A loop threonine was the most distinctive residue of the site on this target, a type II secretion system (T2SS) G family protein from Burkholderiales. Both a tyrosine and an aspartate of the starting binder formed hydrogen bonds to its backbone, and around it lay hydrophobic side chains and several aspartates.

Target sequence: MALLLSISVPKYFHSLDYSKEVILKENLRVVRKTIDQYYSDAGHYPDDLDELVAKKYLRALPVDPITDSTATWILIAPEDIKSGKLFDLHSGAQGATRDGIAFSQL

Starting design, a helical minibinder of 92 residues: SEAELRKVVKEDAKELRPKIEKVPEKDAELKKLAKEIVDLVESKKGVPALAKRFILGIIRYMVKLLGKGAPEKDKKGMIELSKRIIAALKAQ

Folding the sequences together gives this model.
């Protein structure tokens, strides 16, 4: 949504640490796969990232390498309100990849 | 539906406020920012209910992490993201 995109307005240099972009993409892939596995097992989506850790689907809360925080993820709920609370996630970091893709759009 | 989402948003905000009040005074800045976000979610008419639901979900997660003893680098991220959410809501 337009409002959520405005939270991550990209005003930063794009000359920064490419390895953090790679780590971010891998974290997103792993967490998304983990959410899918949780749904396959439980028949509903998890409530948040902490539930994935509590139920041993993840060893630790994912760190966003851009913000160096576990607490800056934008959490996307499933379309079906009754199916759970965490369907997808995006980085809440400002800025964009070296290719010009906002971190929040990965 | 939009009506169903508005009901969920209202209920989520009502549930979240007492959890925010339990945030200890050592995290007073985050407590203040979280209250302001919920106030804006409830008062802003031009923000879609779906966006409000996502915003309340982010705040609920932050408050949960604070209750479990978030490290300082996480708290710094929370402050920065919360300020951006406030700015985005006010721009609507």
């Amino acid at each position: 949504m337009a409002l959520l995109l405005s939270i991550s307005v990209p005003k930063y240099f794009h000359s920064l640490d490419y390895s953090k972009e790679v780590i971010l993409k891998e974290n997103l892939r792993v967490v998304r796969k983990t959410i899918d596995q949780y749904y396959s097992d439980a028949g509903h989506y998890p409530d948040d990232l902490d539930e994935l850790v509590a139920k041993k689907y993840l060893r630790a809360l994912p760190v966003d390498p851009i913000t160096d925080s576990t607490a800056t993820w934008i959490l996307i709920a499933p379309e079906d309100i009754k199916s759970g609370k965490l369907f997808d996630l995006h980085s809440g970091a400002q800025g964009a990849t070296r290719d010009g893709i906002a971190f929040s759009q990965l | 539906s939009e009506a169903e989402l508005r009901k969920v948003v209202k209920e989520d905000a009502k549930e979240l406020r007492p959890k925010i009040e339990k945030v200890p005074e050592k995290d007073a800045e985050l407590k203040k920012l979280a209250k302001e976000i919920v106030d804006l979610v409830e008062s802003k008419k031009g923000v879609p209910a779906l966006a409000k639901r996502f915003i309340l979900g982010i705040i609920r997660y932050m408050v949960k992490l604070l209750g479990k003893g978030a490290p300082e680098k996480d708290k710094k991220g929370m402050i920065e993201l919360s300020k951006r959410i406030i700015a985005a809501l006010k721009a609507q």

All structures and effects on binding were computed by a predictive model, and none was measured. Each trial made a replacement in the best design up to that point, called the reference.

## Trial 1: Q92M

The binder's last residue, Q92, rested against target L3. With methionine there, the design scored about level with the reference, which stayed unchanged. M92 also lay on L3, and binder L65 gained a contact with target L61. Either long side chain seemed adequate for this terminal contact.

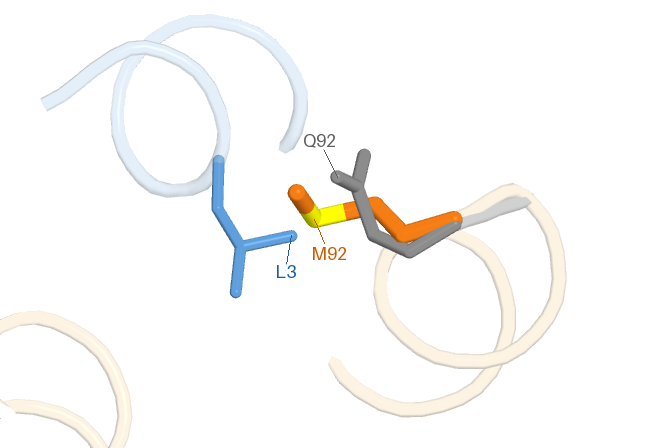
Q92M beside target L3, with the old side chain in gray, the new one in orange and target residues in blue. Here and below, any dashes link polar atoms that lie close in one sampled model; the discussion ignores those that don't recur across predictions.

## Trial 2: R60L

R60, on binder helix 3, sat close to the like charge of target K85. Predicted affinity fell sharply when leucine replaced it. The variant could not be placed on the target with confidence. Removing an apparent repulsion might have been expected to help, and the contacts did not explain the loss.

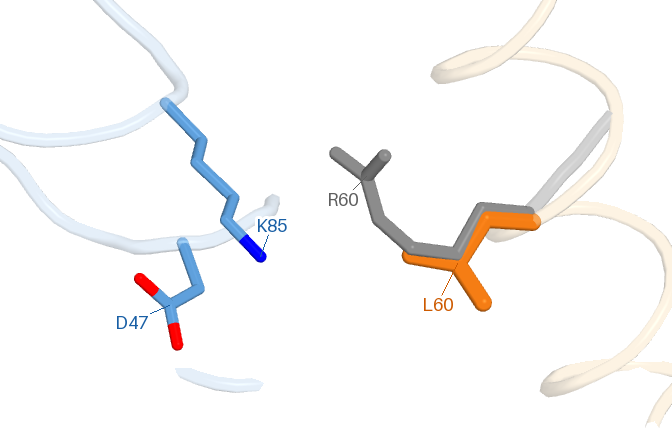
R60L overlaid on the reference pose, with target D47 and K85.

## Trial 3: A88D

On binder helix 4, A88 packed against target L3. The aspartate variant was expected to be a weaker binder. D88 made no consistent contact with the target, probably because a carboxylate was poorly suited to this hydrophobic patch.

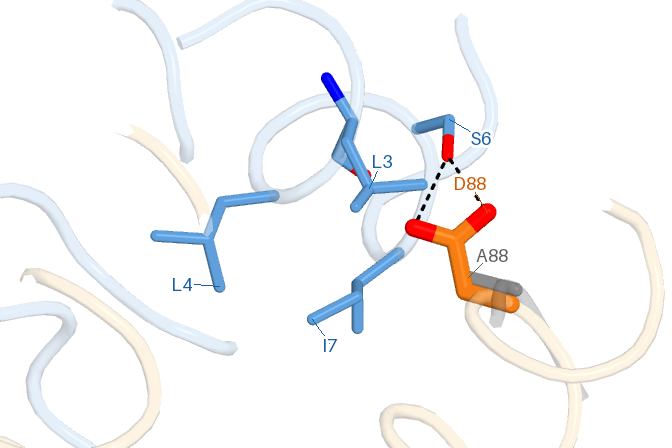
A88D near target L3, L4, S6 and I7.

## Trial 4: L65Y

Tyrosine replaced L65, a helix 3 residue touching target A71. The design scored far below the reference and had no reliable binding pose. The larger ring may have been hard to accommodate against the target loop.

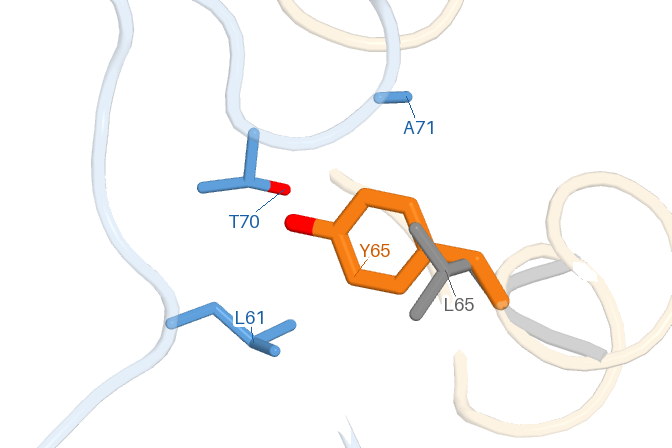
L65Y superimposed on the reference pose, beside target L61, T70 and A71.

## Trial 5: V8I

V8, on binder helix 1, leaned on target I81. Isoleucine added just one carbon, and predicted affinity fell steeply. No dependable complex emerged, which suggested little spare room, either against the target or within the binder.

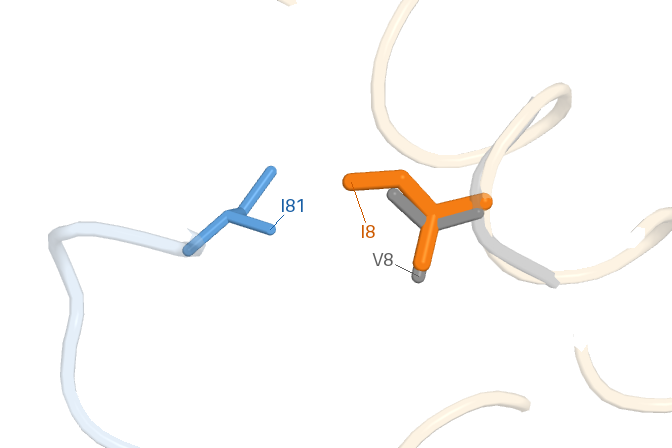
V8I and target I81, shown in the reference pose.

## Trial 6: M62N

M62, on binder helix 3, only grazed target A71. The asparagine variant scored above the reference and took its place. N62 was just as marginal a contact, but binder R53 gained a hydrogen bond to the backbone of target G84, and binder Y61 now packed against target L61. The benefit was probably indirect, with the shorter side chain letting the helix settle differently.

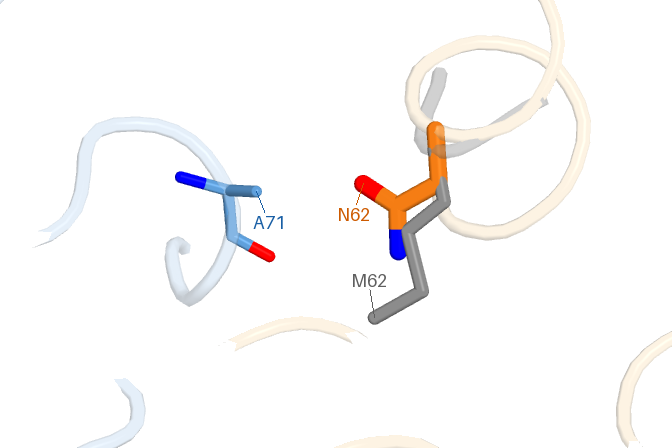
M62N next to target A71.

## Trial 7: V8L

In the design now carrying M62N, leucine replaced V8, the helix 1 contact with target I81. This variant was expected to be a much weaker binder, and its placement was uncertain. Leucine and isoleucine branch differently, so their shared extra bulk was the likelier problem.

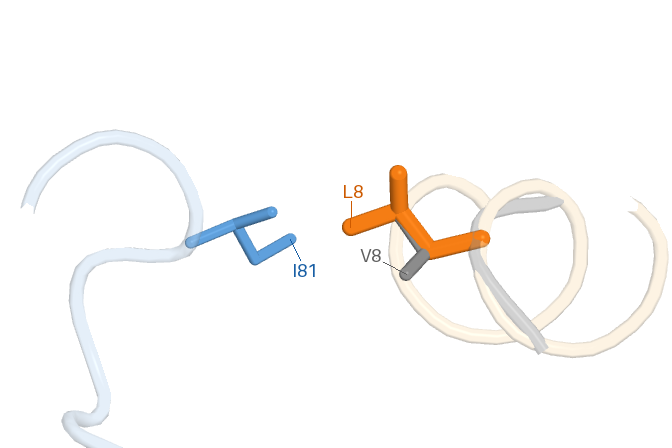
V8L laid over the reference pose at target I81.

## Trial 8: Y61H

Binder Y61 reached from helix 3 to target D48, L49, L61 and L75, and formed a hydrogen bond to the backbone of target T70. With histidine, predicted affinity fell a long way, and no well-defined pose remained. The smaller, more polar ring probably could neither cover the leucines nor reach the backbone as tyrosine had.

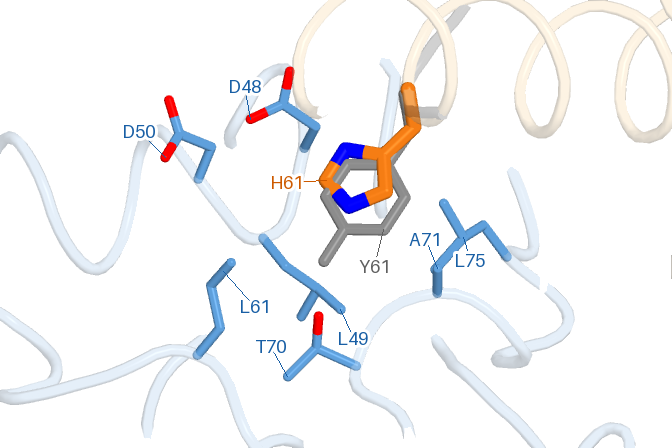
Y61H on the reference pose, among target residues including D48, L49, L61, T70 and L75.

## Trial 9: L81F

L81, on binder helix 4, lay against target T72 and I74. Phenylalanine scored far below the reference, leaving the binding arrangement unresolved. Hydrophobic character alone appeared insufficient, perhaps because a broad, rigid ring did not fit where the target loop joined the strand.

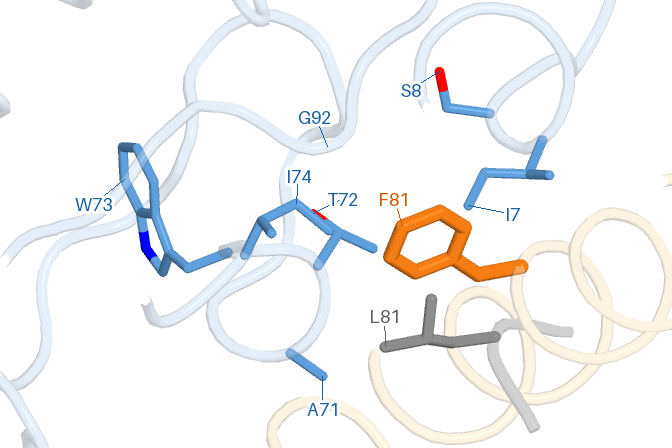
L81F with surrounding target residues, including I7, T72, W73 and I74.

## Trial 10: F54D

F54, on binder helix 3, covered target I76 and A77. Predicted affinity rose with aspartate, and F54D/M62N became the reference.

D54 touched target L4 and I76 and formed a hydrogen bond to the backbone of target A77. Binder R53 regained its starting hydrogen bond to the backbone of target P78, and binder I55 met target L4. Two contacts were lost, those of binder R53 with target I81 and binder L65 with target A71. The backbone just past the target strand apparently offered a polar partner that a carboxylate could use and a phenyl ring could not.

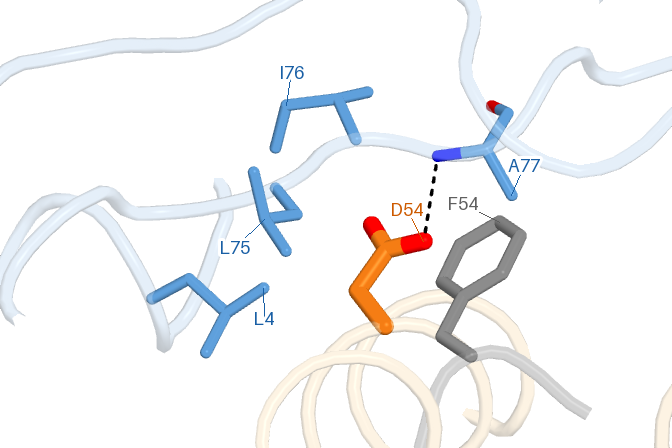
F54D facing target L4, L75, I76 and A77.

## Trial 11: L81D

In the new reference, binder L81 rested on target T72. The aspartate variant was expected to be a far weaker binder, and no trustworthy pose was found. Burying a charge was probably costly. Together with L81F, this suggested that the position needed both the shape and the nonpolar surface of leucine.

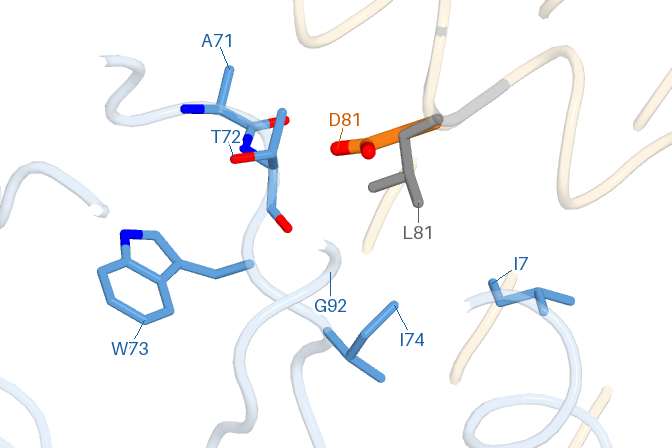
L81D overlaid on the reference pose, near target I7, A71, T72, W73, I74 and G92.

## Trial 12: K68A

K68, on binder helix 3, lay against target D50 and formed a salt bridge with it. Shortening it to alanine made predicted affinity fall. A68 had no persistent target contact. Binder R53 took over from V8 in touching target I81, and binder L65 returned to target A71, but these shifts apparently did not make up for the missing charge pair.

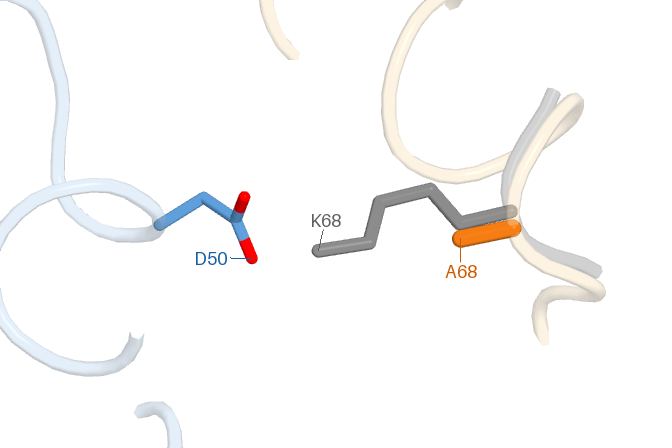
K68A opposite target D50.

## Trial 13: I58V

Binder I58, in helix 3, packed against I74 and L75 of the target strand. Valine left predicted affinity essentially unchanged, and the reference kept isoleucine. V58 touched only L75, while binder L65 regained target A71. The lost contact was perhaps minor, or offset by the new one.

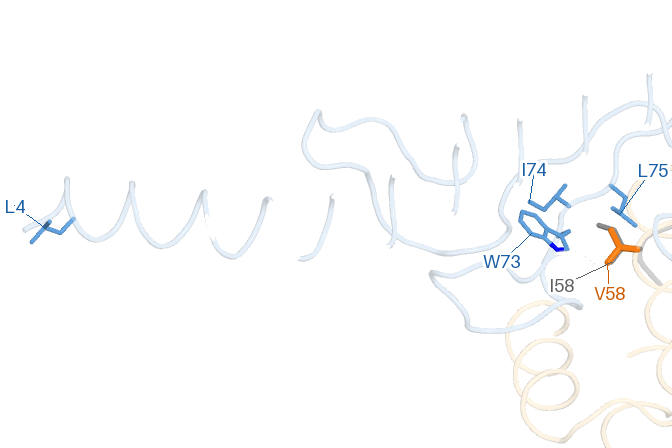
I58V alongside target L4, W73, I74 and L75.

## Trial 14: G77E

G77, on binder helix 4, made only glancing contact with target S69, A71 and T72. The glutamate variant scored far below the reference and could not be positioned reliably. Glycine may have left room for the target loop to approach, whereas glutamate added bulk and negative charge near an already acidic segment.

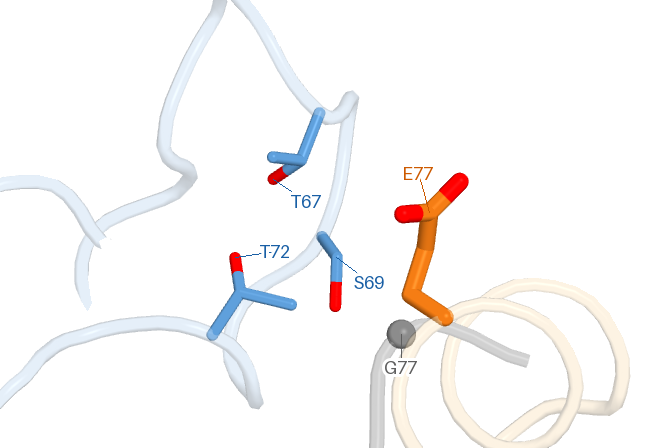
G77E beside target T67, S69 and T72.

## Trial 15: K73E

Also on helix 4, binder K73 touched target D68 and formed a salt bridge with it. Predicted affinity fell heavily when glutamate reversed the charge. The model gave no clear pose, plausibly because an attraction had become a repulsion.

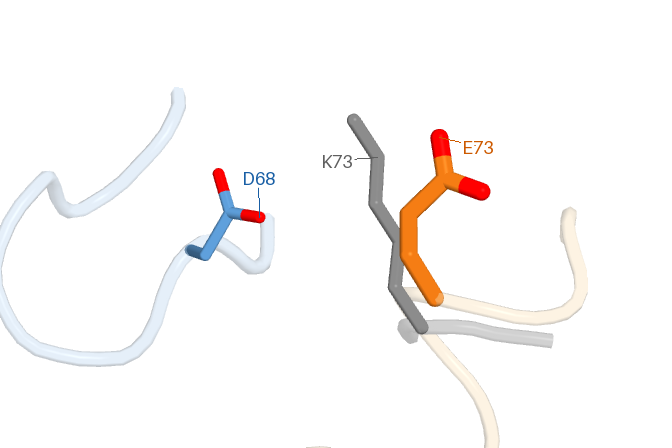
K73E across from target D68.

## Trial 16: D74S

Binder D74, on helix 4, formed hydrogen bonds with target S69 and T70, including the T70 backbone, and packed against T70 and A71. The serine variant was expected to be a weaker binder. S74 touched S69 and kept the backbone bond, but lost the other hydrogen bonds. Binder Y61 and L65 picked up target D48 and A71, respectively, which seemingly could not compensate for the thinner polar network.

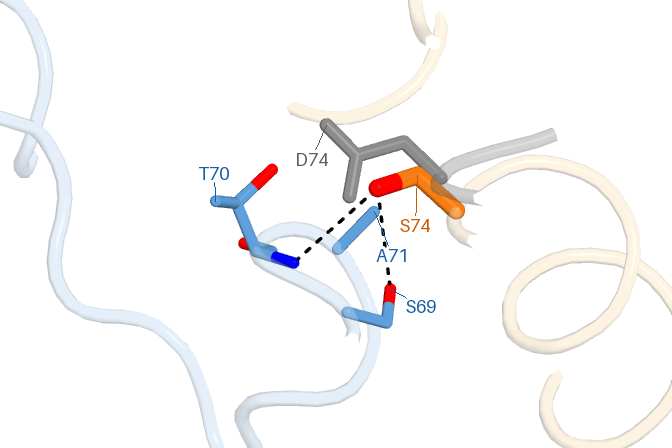
D74S at target S69, T70 and A71.

## Trial 17: D74V

Valine replaced the same binder aspartate, the partner of target S69, T70 and A71. This design scored far below the reference, with no credible pose. Unlike serine, valine had no side-chain group for hydrogen bonding, which may explain the larger loss.

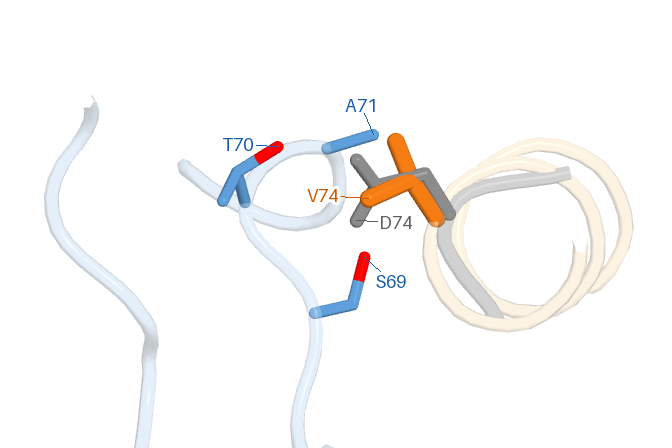
D74V superimposed on the reference pose, with target S69, T70 and A71.

## Trial 18: Q92N

Binder Q92, still against target L3, was shortened to asparagine. The design scored about the same as the reference and was not carried forward. N92 only brushed L3, and binder R53 gained a hydrogen bond to the backbone of target I81. As with methionine, the identity of the terminal residue seemed to matter little.

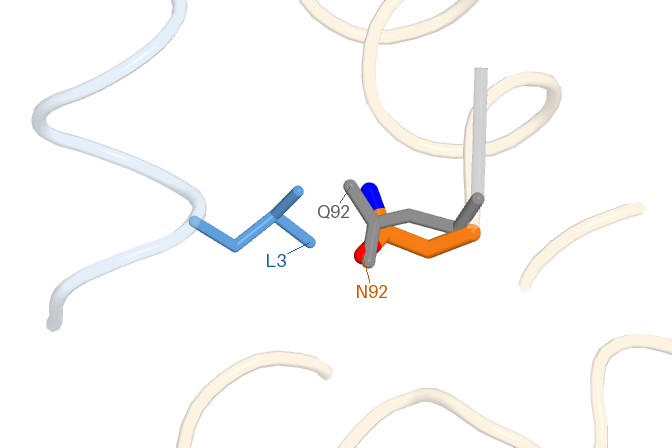
Q92N near target L3.

## The resulting design and the target's preferences

The best design carried F54D/M62N and scored far above the starting design.

Final sequence: SEAELRKVVKEDAKELRPKIEKVPEKDAELKKLAKEIVDLVESKKGVPALAKRDILGIIRYNVKLLGKGAPEKDKKGMIELSKRIIAALKAQ

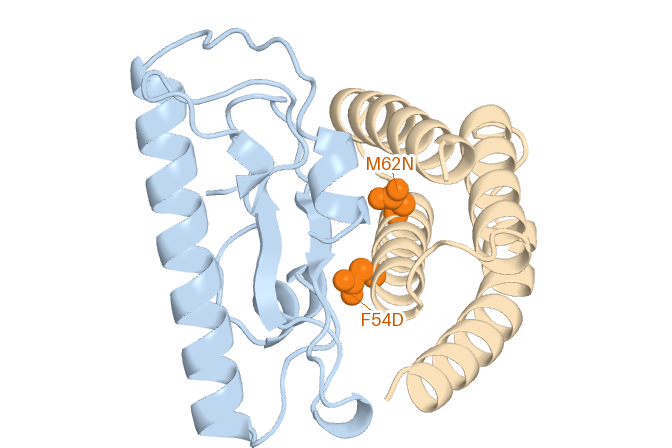
The whole final complex, with the target in pale blue, the binder in pale orange and the side chains of F54D/M62N as orange spheres.

The predictions favored an interface carried by binder helices 3 and 4, with polar groups matched closely to the target's loops. On the binder, that meant aspartate at 74 for target S69 and T70, aspartate at 54 for the backbone of target A77, and tyrosine at 61 to span the target's leucines and the T70 backbone. Lysines at binder positions 68 and 73 were preferred opposite target D50 and D68. Binder K64 also paired with target D48 and D50, although it was never varied. Asparagine was favored over methionine at 62 and arginine over leucine at 60, for reasons their own contacts did not reveal.

The predictions also favored keeping the binder's side chains closely matched in size at several sites: valine at 8, glycine at 77 and leucine at 81. They argued against extra bulk at 8, 65 and 81, against acidic residues at 73, 77, 81 and 88, and against giving up hydrogen bonds at 74. Positions 58 and 92 tolerated the replacements tried, with no clear gain in predicted affinity.